Client: The target is a flavodoxin domain-containing protein from Lachnospiraceae.

Target sequence: MKTLIIYHSKTGFTKKYAEWLSEASGCTLLPFDNAKKADFAPYDTVVFASSFQAGTIRKLNAFKNLKLNGKNKIVIVTGCTPPGSPEVDTAVQNNFKTDAGAYKVFYLPGGLSYERMGAAGKLMMSAFCKMIKKSAGEDSEMYSRISHSYDNTSKEYLQPVINYLNSL

Starting minibinder: MEITFNSLDEHLKAVKQPDGSTVVLIIVDGKLHPFEIDEDGKISSFVKKGVEPKELKTVEINGKEYTFDLSDESLTPYEFLLFFQ

Consultant: All structures and outcomes here are computed predictions, untested by experiment.

Client: In the first round, is V15E+G30F in the binder harmful or helpful to the complex?

Consultant: Neither; it is predicted to be roughly neutral. With or without this strand glutamate and loop phenylalanine, the binder has no reliable placement on the target. The start remains the working design.

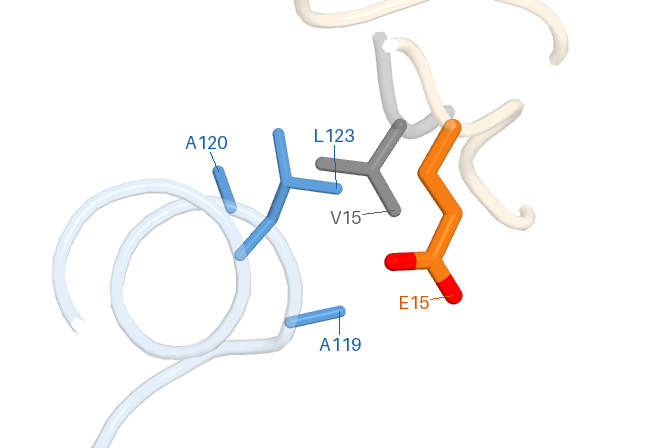
V15E is shown with target A119, A120 and L123, with the old side chain gray, the new one orange and target residues blue. In every panel, a dashed line is a polar contact in that particular model; only those that persist from model to model count as bonds in the text.

Client: Is V15W+T76Y expected to enhance or reduce affinity?

Consultant: It is expected to reduce it, so both mutations are dropped. They add aromatic bulk to a strand and a loop, but neither design docks convincingly, leaving no contacts to explain the decline.

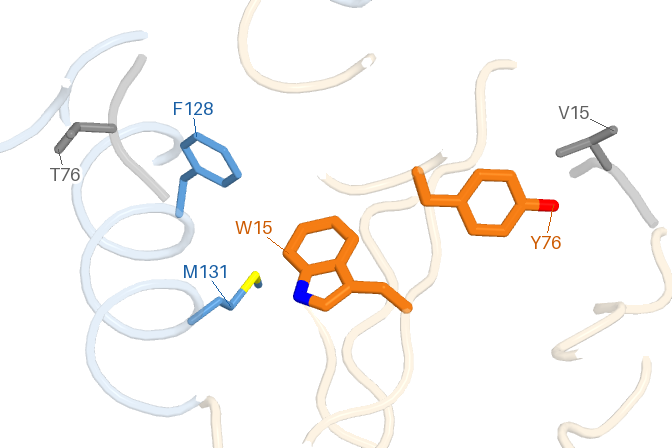
V15W+T76Y is shown with target F128 and M131, the old binder overlaid on the new pose.

Client: After E10F+G50D, how well does it bind?

Consultant: Far better, by prediction, and this becomes the working design. The binder now has a definite placement, with F10 in a loop resting against target M131 and K134. D50, in another loop, makes no consistent contact. Replacing a carboxylate with a nonpolar ring plausibly suits methionine and the hydrocarbon stem of lysine, though neither mutation is tested alone.

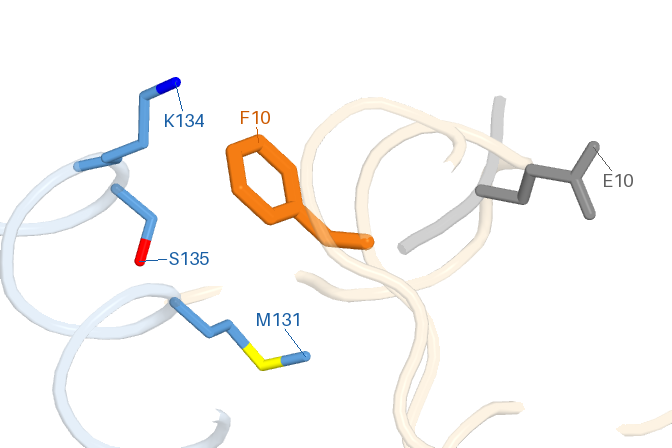
E10F is shown with target M131, K134 and S135, the old binder overlaid on the new pose.

Client: Is F10I+L81K better, worse or the same as the working design?

Consultant: Far worse in the prediction, with no dependable docking. Binder F10 gives up the ring that meets target M131 and K134. Helix residue L81, which nestles among target C80, T81, F128 and M142, becomes charged. Burying lysine there is probably costly, but isoleucine may contribute too.

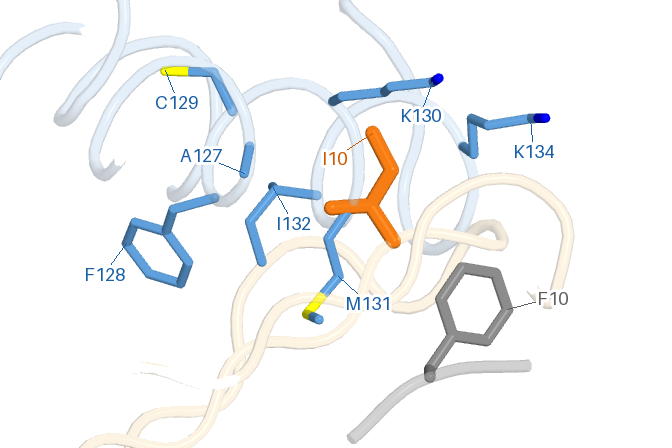
F10I is overlaid on the earlier pose, with target residues including M131 and K134.

Client: Is I43L+E79K an improvement?

Consultant: No, it is a large predicted step backward. In the working design, strand residue I43 lies against target A120, G121 and M124, and helix residue E79 against target E87. Lysine might seem a good partner for that glutamate, yet the variant has no trustworthy placement. The contacts don't reveal which mutation is responsible.

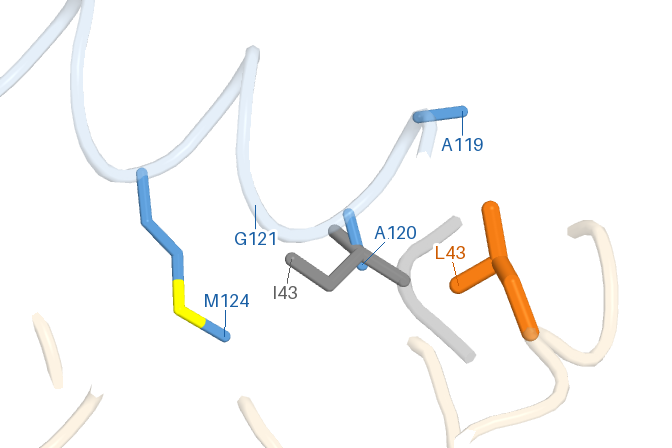
I43L is shown with target A120, G121 and M124.

Client: Does L12P+I26R help or harm the complex?

Consultant: It is predicted to harm it greatly, and the docking becomes uncertain. Both are binder strand positions: L12 covers target F128 and M131, and I26 covers target M124 and A127. Proline may disrupt the sheet, while arginine would bring charge to a greasy surface.

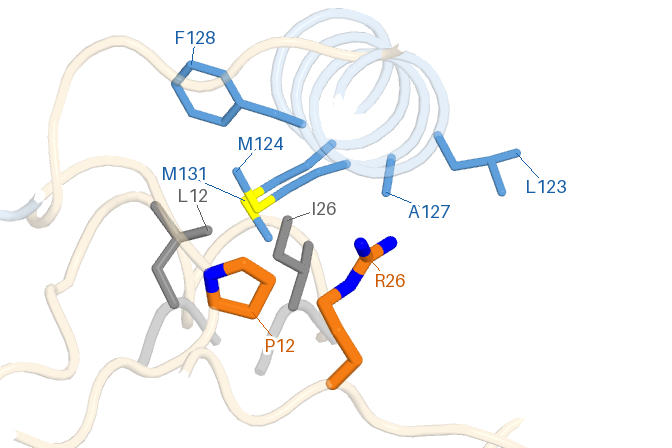
L12P+I26R is overlaid on the earlier pose, with target M124, A127, F128 and M131.

Client: Should V28M+Y78R raise or lower affinity?

Consultant: It is expected to lower it sharply. Methionine keeps binder V28's contacts with target K130 and M131. On the binder's helix, Y78 touches target T81, P82, E87 and M142, with a backbone hydrogen bond to T81. Arginine loses T81 and P82, and although it forms a salt bridge with target E141, it sits near the like charge of target R145. Binder V24 also loses target M124, and hydrogen bonds to target E87 and A54 disappear.

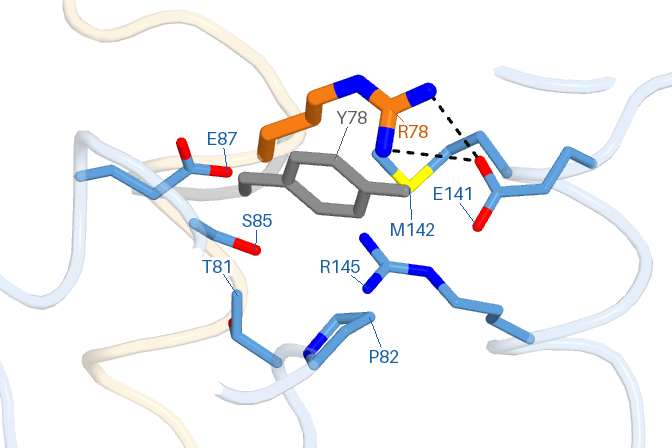
Y78R is shown with target T81, P82, E141 and R145.

Client: How well does it bind after H11F+Y78H?

Consultant: About as well as before, by prediction, so the working design stands. Binder position 11 only grazes target M131 either way. Histidine preserves the contacts of binder Y78, suggesting that another flat ring can serve there.

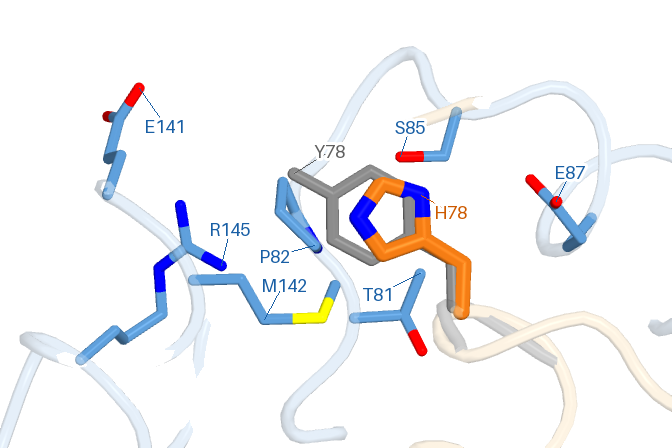
Y78H is shown with target T81, P82, E87 and M142.

Client: Is I27A+F35L better, worse or the same?

Consultant: Much worse, as modelled, with no settled placement. In the working design's strands, I27 merely brushes target M131, while F35 lies on target L123 and M124. Shrinking both may weaken that nonpolar patch or the binder's own fold.

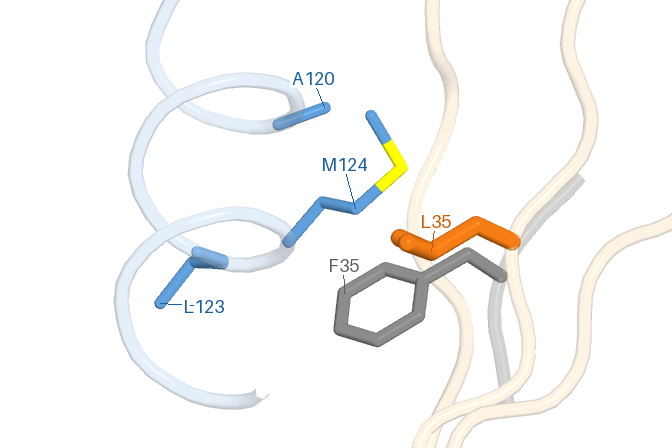
F35L is shown with target A120, L123 and M124.

Client: Does V28E+Y78Q improve on the working design?

Consultant: No, it is a major predicted setback. Binder E28 keeps target K130 but loses M131, and binder Q78 keeps target E87 and M142 but loses T81 and P82. New contacts form with target Q53 and C80, while binder I3, F5 and D29 let go of target A136, I132 and K134, respectively. These polar replacements seem to cover the surface less well.

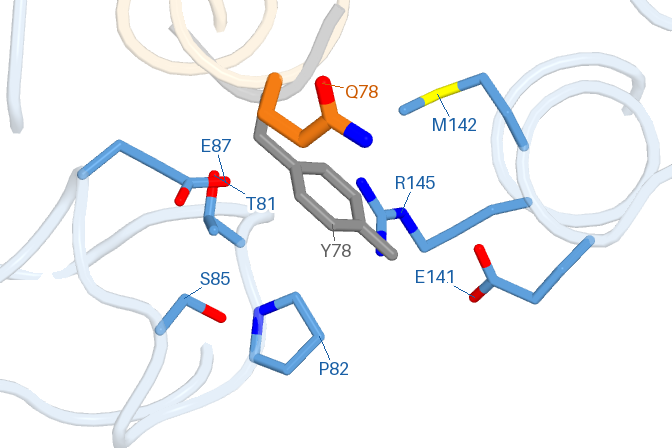
Y78Q is shown with target T81, P82, E87 and M142.

Client: Is L8K+F10M harmful or helpful?

Consultant: Helpful, in the prediction, and it becomes the working design, retaining D50. Binder loop position 8 has no lasting target contact before or after, and M10 meets target M131 and K134 as phenylalanine does. Elsewhere, binder I26 reaches target M131, binder K16 hydrogen-bonds to target T56, and binder D40 gains a backbone hydrogen bond to target K10. Flexible methionine may let the binder settle, but the credit belongs to the pair.

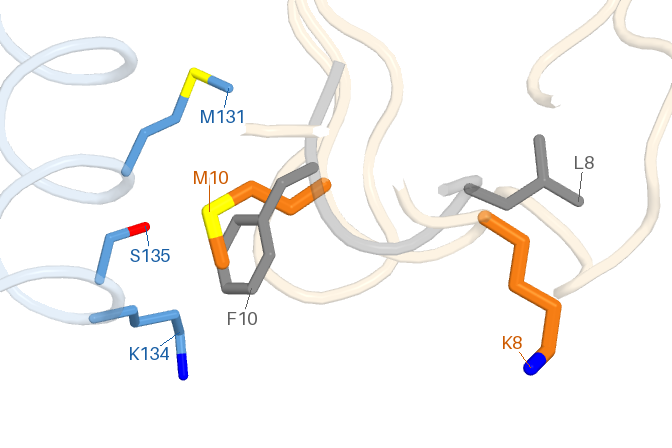
L8K+F10M is shown with target M131, K134 and S135.

Client: Is K16R+S74N expected to enhance or reduce affinity?

Consultant: It is expected to reduce it. At binder strand position 16, arginine touches target T56 without lysine's hydrogen bond. The bond from binder D40 to target K10 also goes, although binder F5 gains target S135. Binder loop position 74 has no stable contact either way.

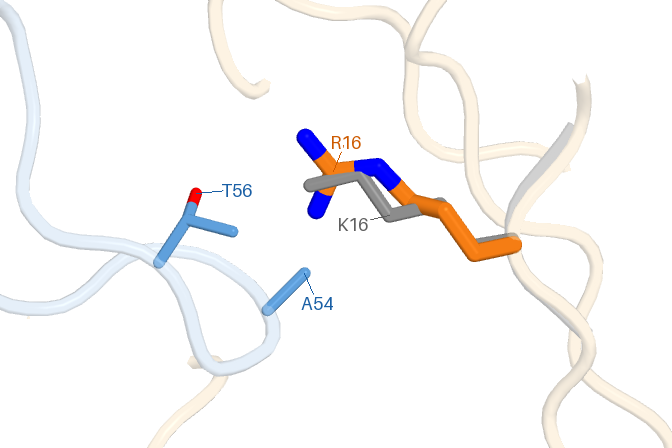
K16R is shown with target A54 and T56.

Client: After H33Y+F46K, how well does it bind?

Consultant: Less well, the prediction suggests. Binder H33 skims target A127 from a strand, whereas tyrosine lies against both L123 and A127. Binder loop position 46 has no regular contact in either form. The contacts don't explain this loss.

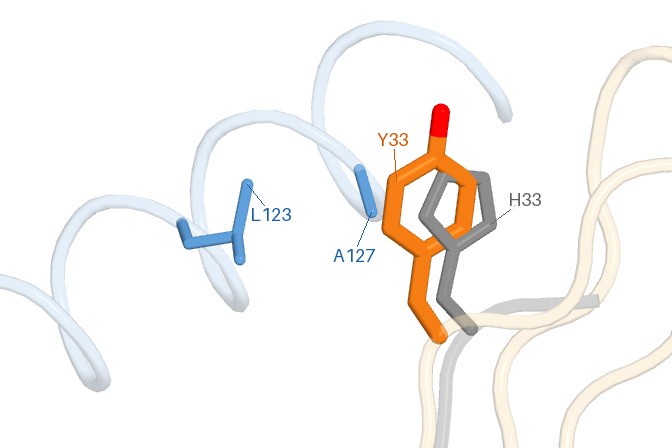
H33Y is shown with target L123 and A127.

Client: Is M10V+K16R better, worse or the same?

Consultant: Predicted to be worse. Binder V10 keeps target M131 but loses K134, and binder F5 loses target I132. Here binder R16 hydrogen-bonds to target T56 and the backbone of A54, and packing grows at target F128 and I146. Valine may be too short, but arginine appears in two losing variants and could share the blame.

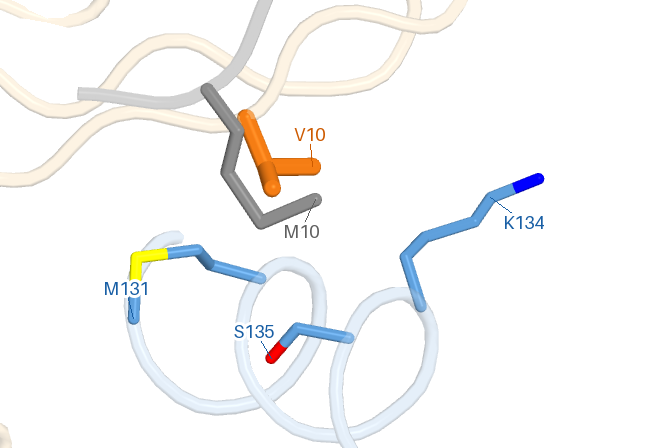
M10V is shown with target M131, K134 and S135.

Client: Is K16T+V24N an improvement?

Consultant: No, predicted binding falls steeply, and the placement becomes unreliable. Threonine may not span the gap that binder K16 bridges to target T56, and asparagine puts a polar amide where the binder's strand residue V24 meets target M124.

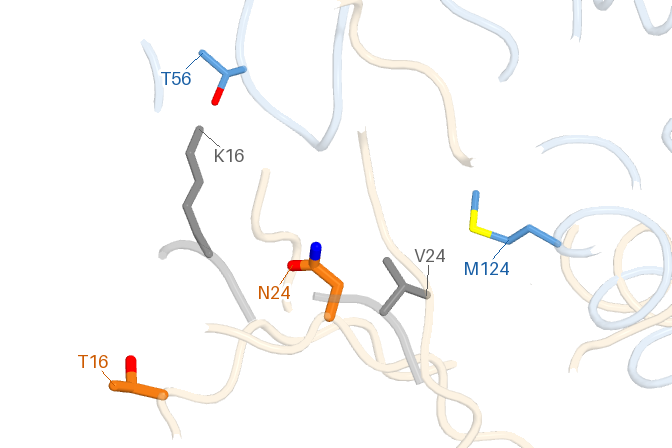
K16T+V24N is overlaid on the earlier pose, with target T56 and M124.

Client: Does F5E+Y78R help or harm the complex?

Consultant: It is predicted to be very harmful. Binder F5 reaches from a loop onto target F128, M131 and I132, while glutamate holds none of them. Binder R78 keeps the backbone hydrogen bond to target T81, but loses P82 and M142 and again approaches R145. Hydrogen bonds to target T56 and K10 vanish, despite gains at target S51, C80 and F128. Both sites appear to prefer rings to charges.

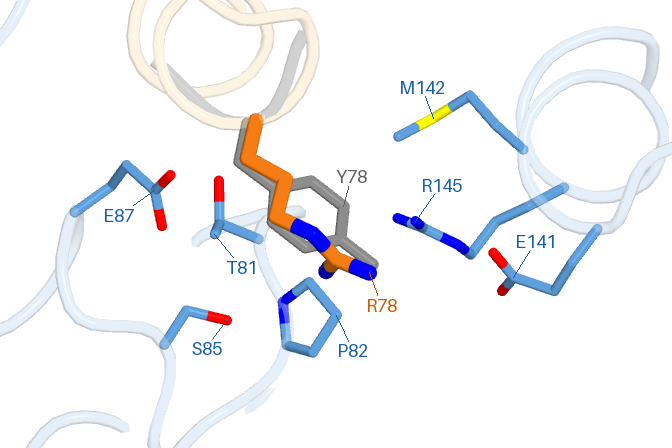
Y78R is shown with target T81, E87, M142 and R145.

Client: Should F80L+F84N raise or lower affinity?

Consultant: It is expected to lower it greatly, leaving no credible docking. Binder F80, on the helix, covers target M124 and F128. Binder F84, just beyond it, sits among target L112, M117, M124 and M125. A smaller leucine and a polar asparagine probably fill this hydrophobic region poorly.

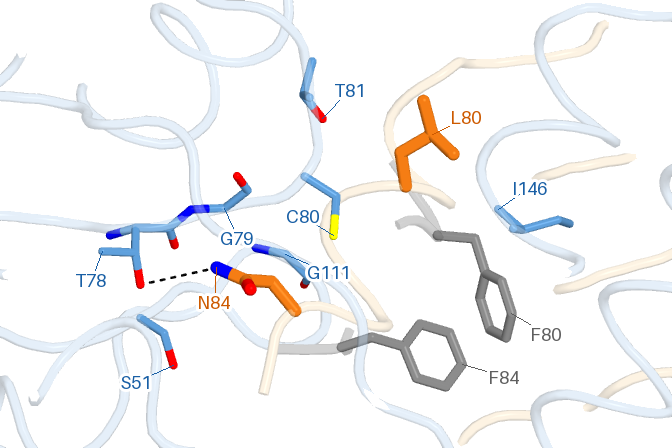
F80L+F84N is shown with target S51, C80, T81 and G111.

Client: Which design comes out best overall?

Consultant: The one from round eleven, which differs from the start by L8K+E10M+G50D. It is predicted to bind far better than the start, with a confidently modelled interface.

Final sequence: MEITFNSKDMHLKAVKQPDGSTVVLIIVDGKLHPFEIDEDGKISSFVKKDVEPKELKTVEINGKEYTFDLSDESLTPYEFLLFFQ

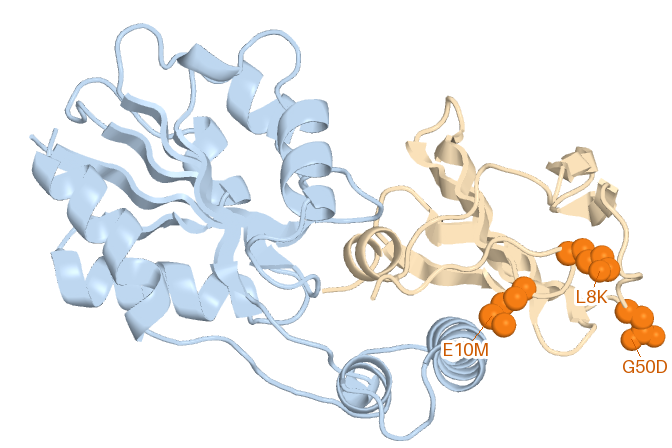
The final complex shows the target in pale blue and the binder in pale orange, with side chains that differ from the start as orange spheres.

Client: What does this target want from a binder?

Consultant: The predictions favor broad nonpolar cover of the target's helical surface around M124, F128 and M131. The binder supplies it with aromatic F5, F35, F80 and F84 and aliphatic L12, V24, I26, V28, I43 and L81. They also favor methionine or phenylalanine at binder position 10, reaching target M131 and K134, and tyrosine or histidine at binder position 78, against target T81 and P82. Polar links complete the interface, including binder K16 to target T56 and a salt bridge from binder D29 to target K134.

They argue against charged or polar replacements in the nonpolar patches, smaller side chains in place of the contacting phenylalanines at 35, 80 and 84, proline in the first strand, and arginine or glutamine at binder position 78. Because the mutations all come in pairs, each single-position preference remains an inference.